Mutating a minibinder against a putative pre-16S rRNA nuclease

The starting design was an 83-residue helical minibinder that sat against its target, a putative pre-16S rRNA nuclease, mainly through its third and fourth helices and the loop between them. Every structure and binding effect described here was computed, not measured.

Target sequence: MKWLAVDYGDARTGLAGCDASETITSPITPQIEEKSMNKVAAAVTAVAAQRGAEGLVCGLPRNMDGTEGSRAAKSRRFAQRLANAAGCPVVLWDERRTTVSAAAILAGNDTFGQKRKERLDSVSAAVILESFLNWRAHHPGEEPPEQVQPQAPENP

Starting binder sequence: MEELKRRFRRAIFEYLGEEKGERVWRVFERVFRRYRRNREFVELMEAALDVGRTPNIAVNLGLYVFKLFGLREELREIKRIVQ

A model of the two together, with the target as the first chain:
Amino acid sequence: MKWLAVDYGDARTGLAGCDASETITSPITPQIEEKSMNKVAAAVTAVAAQRGAEGLVCGLPRNMDGTEGSRAAKSRRFAQRLANAAGCPVVLWDERRTTVSAAAILAGNDTFGQKRKERLDSVSAAVILESFLNWRAHHPGEEPPEQVQPQAPENP
Amino acid sequence: MEELKRRFRRAIFEYLGEEKGERVWRVFERVFRRYRRNREFVELMEAALDVGRTPNIAVNLGLYVFKLFGLREELREIKRIVQ
């Protein structure tokens, strides 16, 4: 199944995708440079359609003690906006589930002569996606621990 | 530099705990000493902390920077520690 992962941020939002076999994750460049949460959701939806993504994952930056602060709350709001815009569920993936990821590190191609800083948001999304895909590979047939569903618009 | 090192050390210990954290930090500290005057390395490591909203992500982005600088032996050493 083809997935698209999103590392939502106030100024920059990173993206990463995988192949249909869920074995190769890659950062997607350029990152989205929008401040409006709705504009970011629309842009992510367009990238998902262009790439034929069938699933969406958004990072959930919980505090290390498991509580949620303003960053996690913002990511939850974004995930709901994205689910509504895309018309499909969005997985919320706890960023504490990530481990040292050789595959995401290796899958990220070096950009010769490019601004490497502009890739870090999308590398972050790739780390999130790899963690999620590793979980899926070890839990066949299980629903993700947490996802948000699209809501019908109030005034269609 | 010293602020950058303190922030990475904190993230490493929060992510990996005391024993593995100390071993991984020794590798990071060695790399920081080697590259302390390399502007691109320092800027990328700072950016990794800005993008990394949790310790786990920040450390992984730091390891990505090691990859960009061809630090394969250091990456292999860290992988062996965390396994």
């Amino acid at each position: 199944m083809k997935w698209l992962a999103v590392d939502y941020g106030d100024a920059r939002t990173g993206l990463a995708g995988c192949d249909a076999s869920e074995t190769i994750t890659s950062p997607i460049t350029p990152q989205i440079e929008e401040k409006s949460m709705n504009k970011v959701a629309a842009a992510v939806t367009a990238v998902a359609a262009q790439r034929g993504a069938e699933g969406l994952v958004c990072g959930l930056p919980r505090n290390m003690d498991g509580t949620e602060g303003s960053r996690a709350a913002k990511s939850r709001r974004f995930a709901q906006r994205l689910a509504n815009a895309a018309g499909c569920p969005v997985v919320l993936w706890d960023e504490r589930r990530t481990t040292v990821s050789a595959a995401a590190i290796l899958a990220g191609n070096d950009t010769f002569g490019q601004k490497r800083k502009e890739r870090l948001d999308s590398v972050s999304a790739a780390v999130i996606l790899e963690s999620f895909l590793n979980w899926r590979a070890h839990h066949p047939g299980e629903e993700p621990p947490e996802q948000v569903q699209p809501q019908a618009p109030e005034n269609p | 530099m010293e602020e950058l090192k303190r922030r990475f050390r904190r993230a490493i210990f929060e992510y990996l705990g005391e024993e593995k954290g100390e071993r991984v930090w020794r590798v990071f500290e060695r790399v920081f000493r080697r590259y302390r005057r390399n502007r691109e390395f320092v800027e990328l490591m700072e950016a990794a902390l800005d993008v990394g909203r949790t310790p786990n992500i920040a450390v992984n982005l730091g390891l990505y920077v090691f990859k960009l600088f061809g630090l394969r032996e250091e990456l292999r050493e860290i992988k062996r520690i965390v396994q």

The binder's helix 3 paired Glu40 and Glu43 with target Arg116 and Lys117, and the following loop brought binder Arg53 and Thr54 to target Pro61 and Glu95. On helix 4, binder Asn56 and Asn60 hydrogen-bonded to the target backbone between Arg96 and Ser101, while binder Ile57, Leu61 and Tyr64 covered target Leu120, Val123 and Val127. Each mutant was made from, and compared with, the best design so far, called the reference.

The Val51 to His mutant was predicted to engage the target less strongly than the starting design did. On helix 3, valine had rested against target Leu120 and Asp121. Histidine kept both contacts and added a hydrogen bond to Asp121, but binder Glu43 lost its salt bridge to target Lys117. The new bond apparently did not repay the disturbance, and valine stayed.

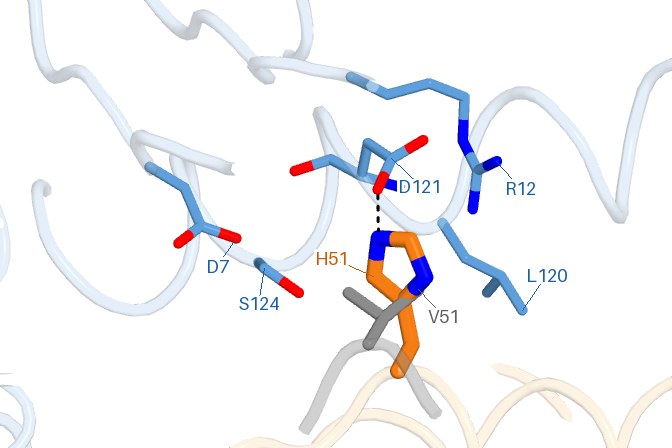
Val51 to His near target Leu120, Asp121 and Ser124, with the old side chain gray, the new one orange and target residues blue. Only one of the repeated predictions is pictured each time, with dashes for its possible hydrogen bonds; the description keeps to bonds found in a majority of the models.

For Thr54 to Trp, the computed verdict was much weaker binding. The small loop threonine had touched target Pro61 and hydrogen-bonded to target Glu95. The mutant could not be placed reliably on the target, so crowding by the large ring was only a plausible explanation. It was discarded.

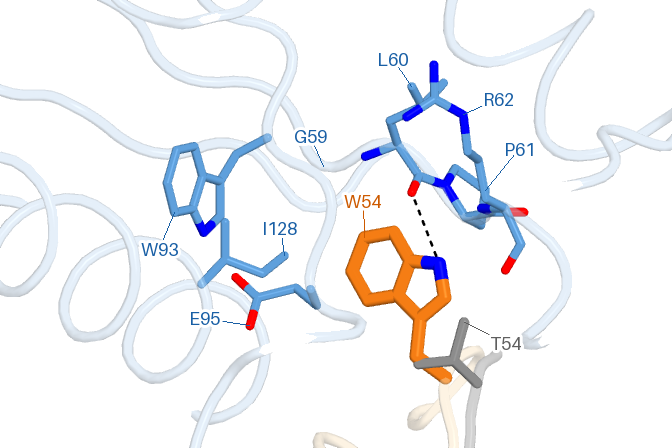
Thr54 to Trp near target Pro61, Arg62 and Glu95.

Thr54 to Leu, Asn56 to Thr and Leu61 to Tyr were tried together, and modelled binding dropped sharply. No dependable bound arrangement emerged. Leucine could not supply threonine's hydrogen bond to target Glu95, the shorter residue 56 may have missed the target backbone, and tyrosine may have crowded target Val123 and Ser124. None could be blamed alone, and none was kept.

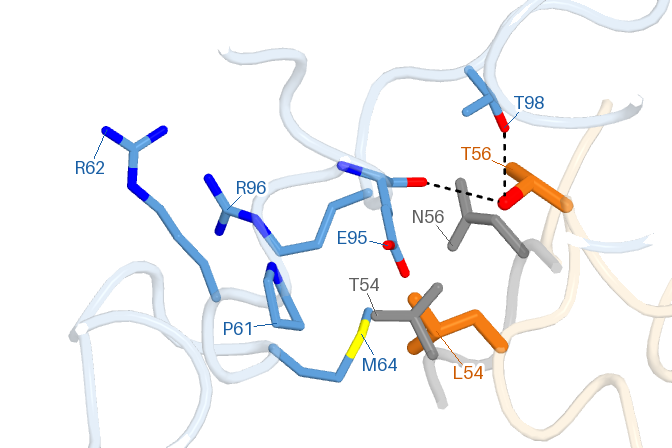
Asn56 to Thr and Thr54 to Leu near target Pro61, Glu95, Arg96 and Thr98.

Arg53 to His, Asn60 to Pro and Leu68 to Gln made a far worse predicted binder, which was set aside. His53 still reached target Arg71 but lost arginine's salt bridges to target Asp7 and Glu95. Pro60 gave up the hydrogen bonds to the backbone of target Thr99 and Ser101, and proline also tends to distort helices. Gln68 stayed against target Arg116.

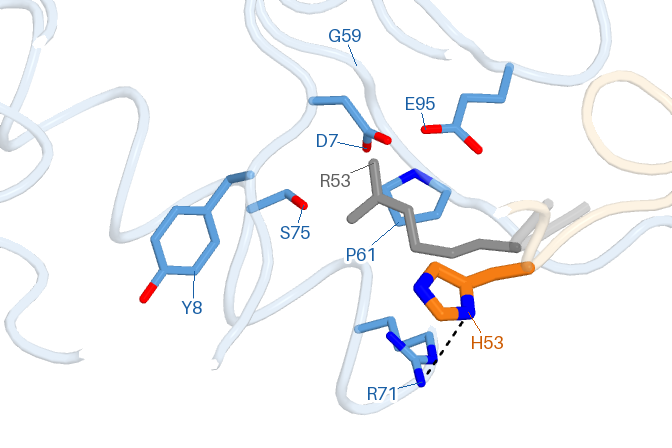
Arg53 to His near target Asp7, Arg71 and Glu95.

Introducing Ala47 to Ser, Arg53 to Lys and Phe69 to Thr lowered predicted binding. On helix 3, Ser47 only grazed target Lys117, where alanine had sat snugly. Lys53 preserved most of arginine's contacts but not the salt bridge to target Glu95, and binder position 69 was peripheral in either form. The starting design remained the reference.

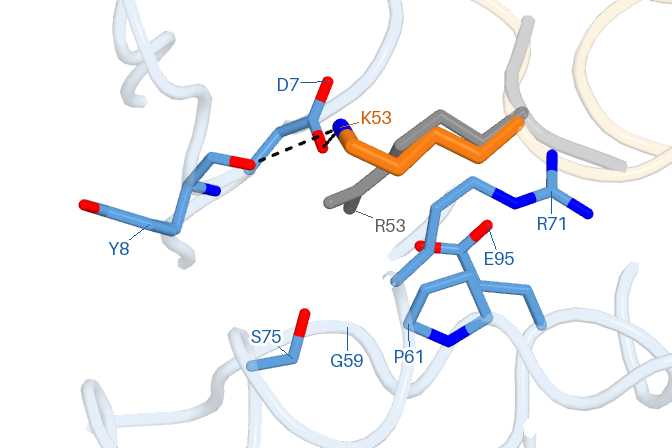
Arg53 to Lys near target Asp7, Tyr8, Arg71 and Glu95.

With Lys67 to Arg, Lys79 to Phe and Val82 to Ala in place, binding was expected to increase. On helix 4, lysine had hydrogen-bonded only to the backbone of target Leu106. Arginine's broad guanidinium group offers more hydrogen-bond donors, and Arg67 engaged the target backbone from Ile105 through Gly108 and formed a salt bridge with target Asp110.

On helix 5, Lys79 had made no lasting contact, whereas Phe79 lay on the hydrophobic patch of target Val100, Ala102 and Ile105. Ala82 kept valine's contact with target Val100. Both the polar and the hydrophobic gains probably helped, though their shares could not be separated. This mutant became the reference.

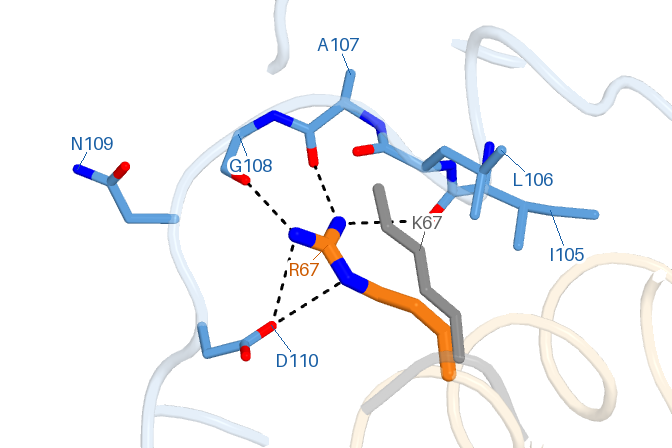
Lys67 to Arg beside the target stretch from Ile105 to Asp110.

The mutant carrying Val42 to Ile, Asn60 to Leu and Arg67 to Lys was predicted to engage the target far less strongly than the new reference. Binder position 42 stayed out of the interface. Leu60 touched target Thr98, Thr99 and Val100 but could not replace asparagine's hydrogen bonds, and Lys67 fell back to target Leu106 alone. Losing polar anchors at both sites was the likely cost, and the mutant was dropped.

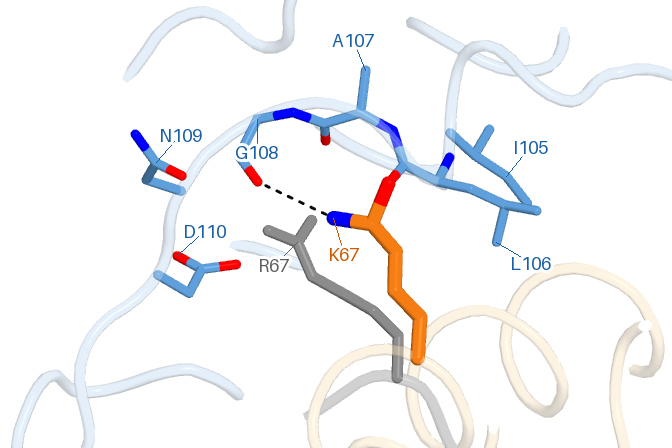
Arg67 to Lys near target Leu106, Gly108 and Asp110.

The prediction for Leu44 to Tyr, Arg53 to Ile and Asn60 to Gln was weaker binding. Tyr44 gained hydrogen bonds to the backbone of target Lys115 and Arg116, but binder Glu40 lost its salt bridge to that arginine. Ile53 touched target Arg71 without the earlier backbone hydrogen bond. The longer Gln60 bonded to target Thr98 and Thr99 and no longer to Ser101. The new bonds seemed a poor trade for the old, and the reference stood.

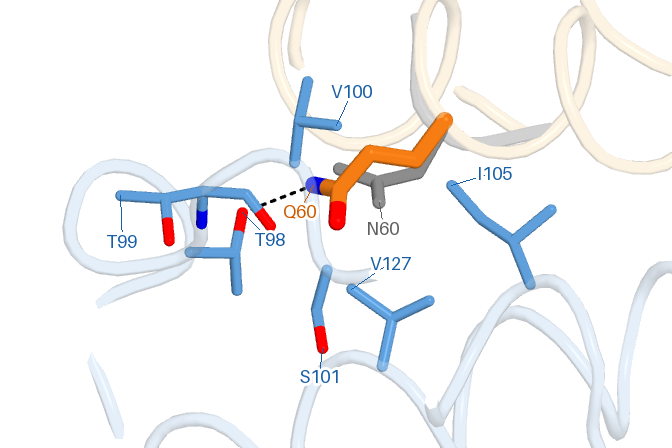
Asn60 to Gln near target Thr98, Thr99, Val100 and Ser101.

When Glu40 to Ala, Asn56 to Glu and Phe79 to Met were tried, modelled binding fell steeply. The mutant's placement was too uncertain to read contacts from. The mutations removed the acidic partner of target Arg116, put a charge where asparagine had bonded to the backbone of target Arg96 and Thr98, and took the ring off the hydrophobic patch. Any of these might have mattered, and none was retained.

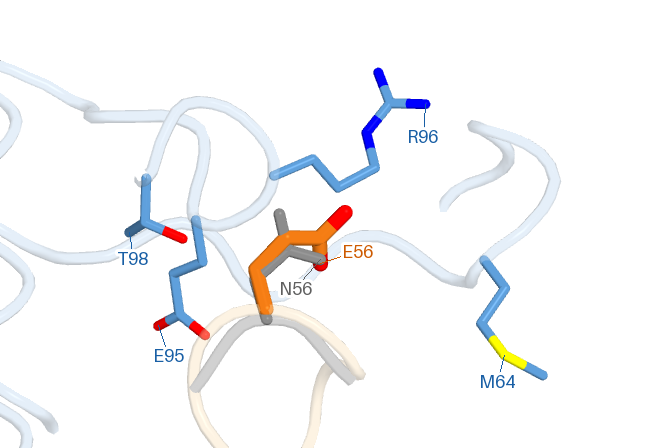
Asn56 to Glu near target Glu95, Arg96 and Thr98.

Leu68 to Gln on its own left the binder about as good as the reference in the prediction. Glutamine kept leucine's contacts with target Arg116 and added a hydrogen bond to the backbone of target Thr111. This site on helix 4 thus seemed to tolerate a neutral polar residue, suggesting that the earlier loss involving Gln68 owed more to His53 or Pro60. With no clear gain, leucine stayed.

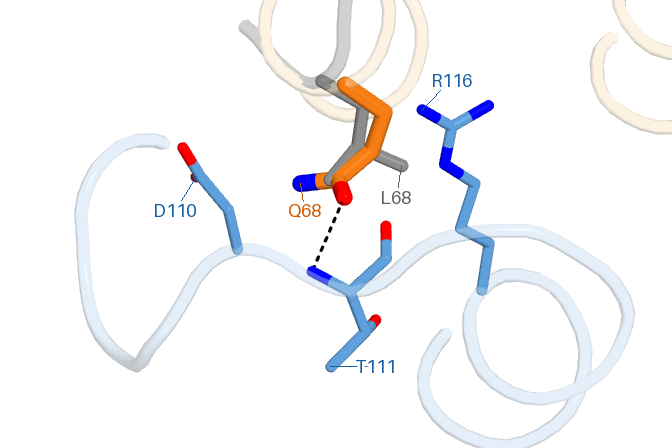
Leu68 to Gln near target Asp110, Thr111 and Arg116.

Introducing Pro55 to Ile, Ile57 to Leu and Leu68 to Asp greatly lowered predicted binding. Ile55 still touched target Met64, though proline may have better suited the start of helix 4. Leu57 lost isoleucine's contacts with target Glu95 and Thr98, and binder Asn60 lost its bond to target Thr99. Asp68 left target Arg116 and sat near target Asp110, where like charges probably repelled. The set was rejected.

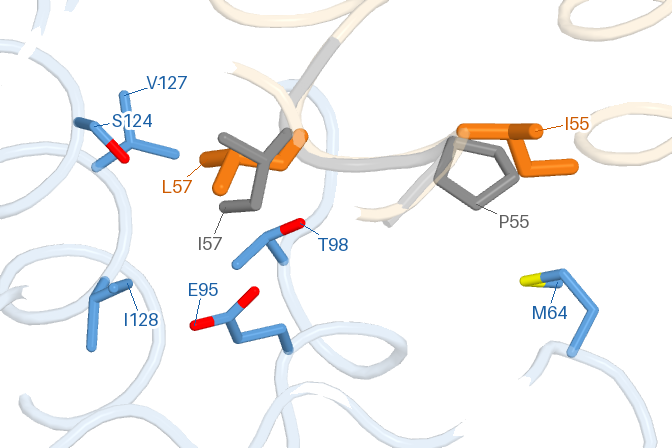
Ile57 to Leu and Pro55 to Ile near target Met64, Glu95, Thr98 and Val127.

For Thr54 to Tyr, Leu63 to Tyr and Phe69 to Gln, the calculation pointed to much weaker binding. It gave no trustworthy complex, and the reference was unchanged. Bulky rings had replaced the threonine at target Glu95 and the leucine at target Val100 and Ile105. As with tryptophan and leucine, a larger residue 54 accompanied a large loss, consistent with a tight site, although only tryptophan was tested alone.

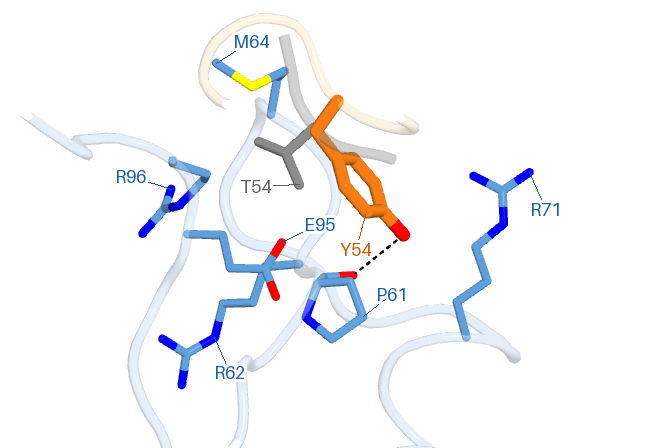
Thr54 to Tyr near target Pro61, Glu95 and Arg96.

The mutant with Ile57 to Val, Asn60 to Gln and Leu63 to Lys was computed to engage the target far less strongly. Val57 reached only target Glu95, losing Thr98, Ser124 and Val127. Gln60 traded asparagine's bonds for one to the backbone of target Val100. Lys63 left target Val100 and Ile105, and binder Tyr15 also lost its hold nearby. Poorer hydrophobic coverage probably contributed, and nothing was carried forward.

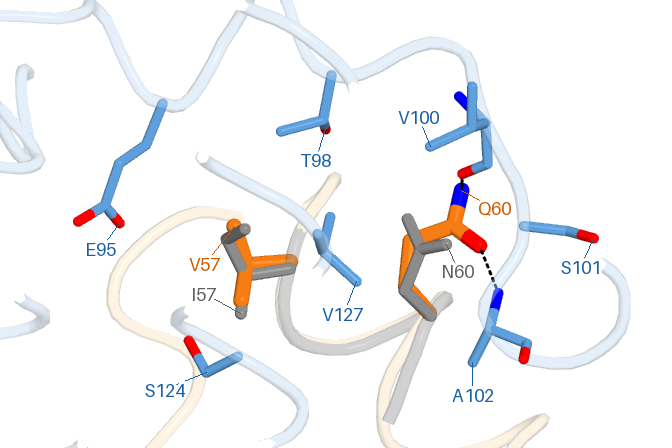
Asn60 to Gln and Ile57 to Val near target Glu95, Val100, Ser101 and Val127.

Leu63 to Phe alone made a far worse predicted binder. The ring met target Val100 and Ile105 just as leucine had, so its own contacts did not explain the result. However, binder Arg67 lost its bonds to target Ala107 and Gly108, and binder Asn56 sat less closely against target Thr98. The extra bulk may have shifted helix 4. Leucine was retained.

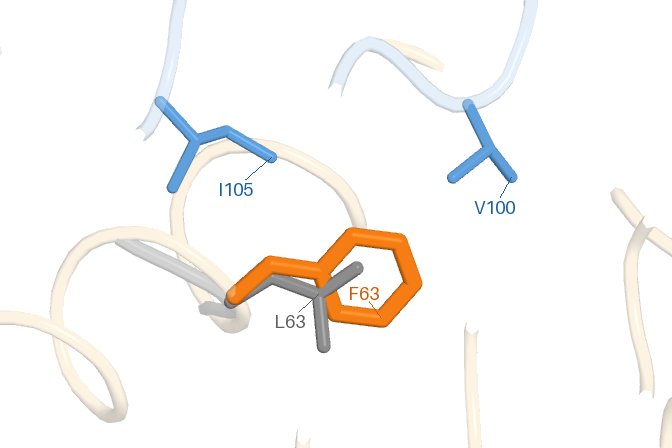
Leu63 to Phe near target Val100 and Ile105.

Ala48 to Met was tried, and modelled binding dropped heavily. This helix 3 alanine had only brushed target Leu120, and the mutant found no reliable seat on the target. The contacts left the cause open, but a lightly touching alanine need not have free space beside it. Alanine stayed.

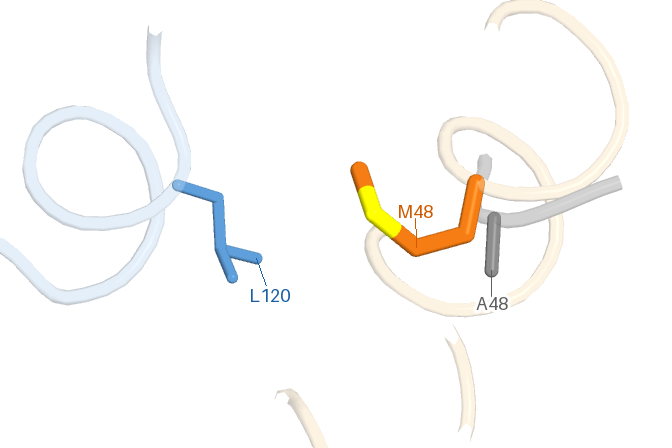
Ala48 to Met near target Leu120.

Glu40 to Ile made the design bind worse in the model and was not kept. Isoleucine merely skimmed target Arg116, where glutamate had formed a salt bridge, and binder Leu68 lost its backbone hydrogen bond to the same arginine. The glutamate may have held that flexible side chain in position.

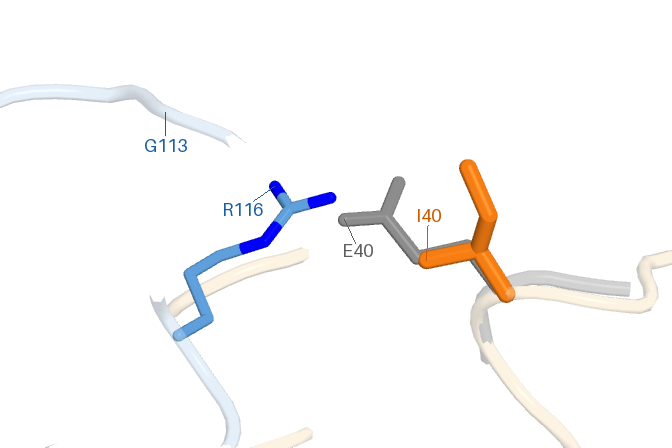
Glu40 to Ile near target Gly113 and Arg116.

Introducing Glu40 to Asp also lowered predicted binding. Aspartate preserved the charge but made no persistent target contact, and the bond from binder Leu68 to target Arg116 again disappeared. Being one methylene shorter, it apparently could not reach, so length seemed to matter along with charge. Glutamate remained.

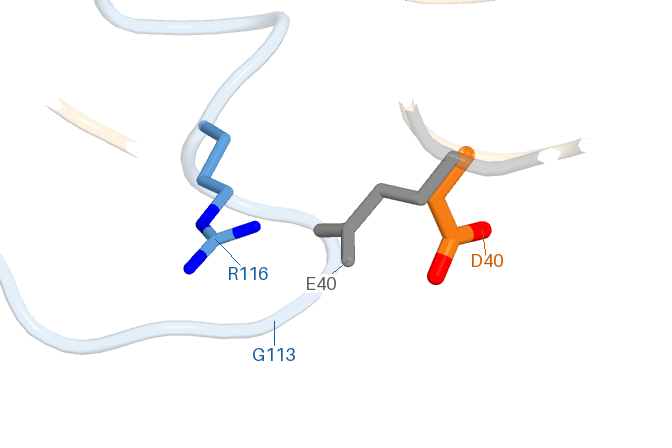
Glu40 to Asp near target Gly113 and Arg116.

With Tyr15 to Ala, binding was expected to increase over the reference. The helix 1 tyrosine had touched target Thr99 and Val100 and hydrogen-bonded to the latter's backbone, while alanine made no lasting contact. Binder Phe79 gained a contact with target Leu106, and binder Tyr64 lost one with target Ile105. These changes did not clearly explain the gain, though removing the ring may have let helix 5 settle. The mutation was kept.

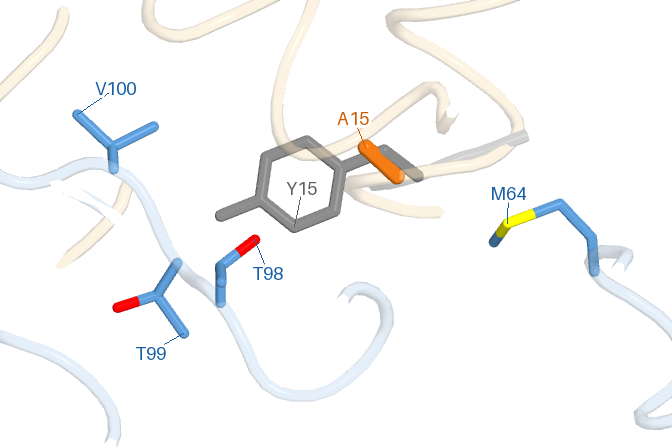
Tyr15 to Ala near target Thr98, Thr99 and Val100.

The best design overall therefore carried Tyr15 to Ala, Lys67 to Arg, Lys79 to Phe and Val82 to Ala. It was predicted to bind far better than the starting design, with a confidently modelled interface.

Final binder sequence: MEELKRRFRRAIFEALGEEKGERVWRVFERVFRRYRRNREFVELMEAALDVGRTPNIAVNLGLYVFRLFGLREELREIFRIAQ

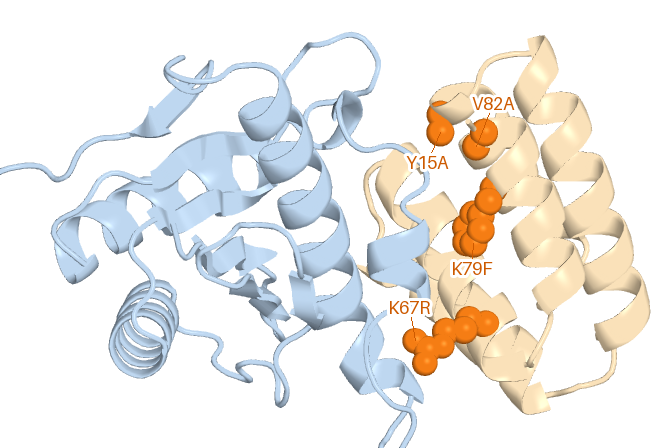
The whole final complex, with the target pale blue, the binder pale orange and side chains that differ from the start as orange spheres.

The predictions favored a binder whose helix 4 satisfied the target's backbone, with asparagines at 56 and 60 along target Arg96 to Ser101 and arginine at 67 along target Ile105 to Asp110. They also favored fitted hydrophobic cover: binder Ile57, Leu61 and Tyr64 on the target helix from Leu120 to Val127, and binder Leu63, Phe79 and Ala82 around target Val100 and Ile105. At the edges, they preferred the full reach of glutamate at binder position 40 for target Arg116, and arginine at 53 and a small threonine at 54 beside target Arg71 and Glu95. Several of these preferences rested on combined mutations, while those at 15, 40, 48, 51, 54 and 63 had support from single ones.

Binder position 15 fared better as alanine than as tyrosine, and 68 accepted leucine or glutamine. The predictions disfavored added bulk at binder positions 48, 51, 54 and 63 and, less certainly, acidic residues at 56 or 68, lysine at 63, and replacements for Asn60.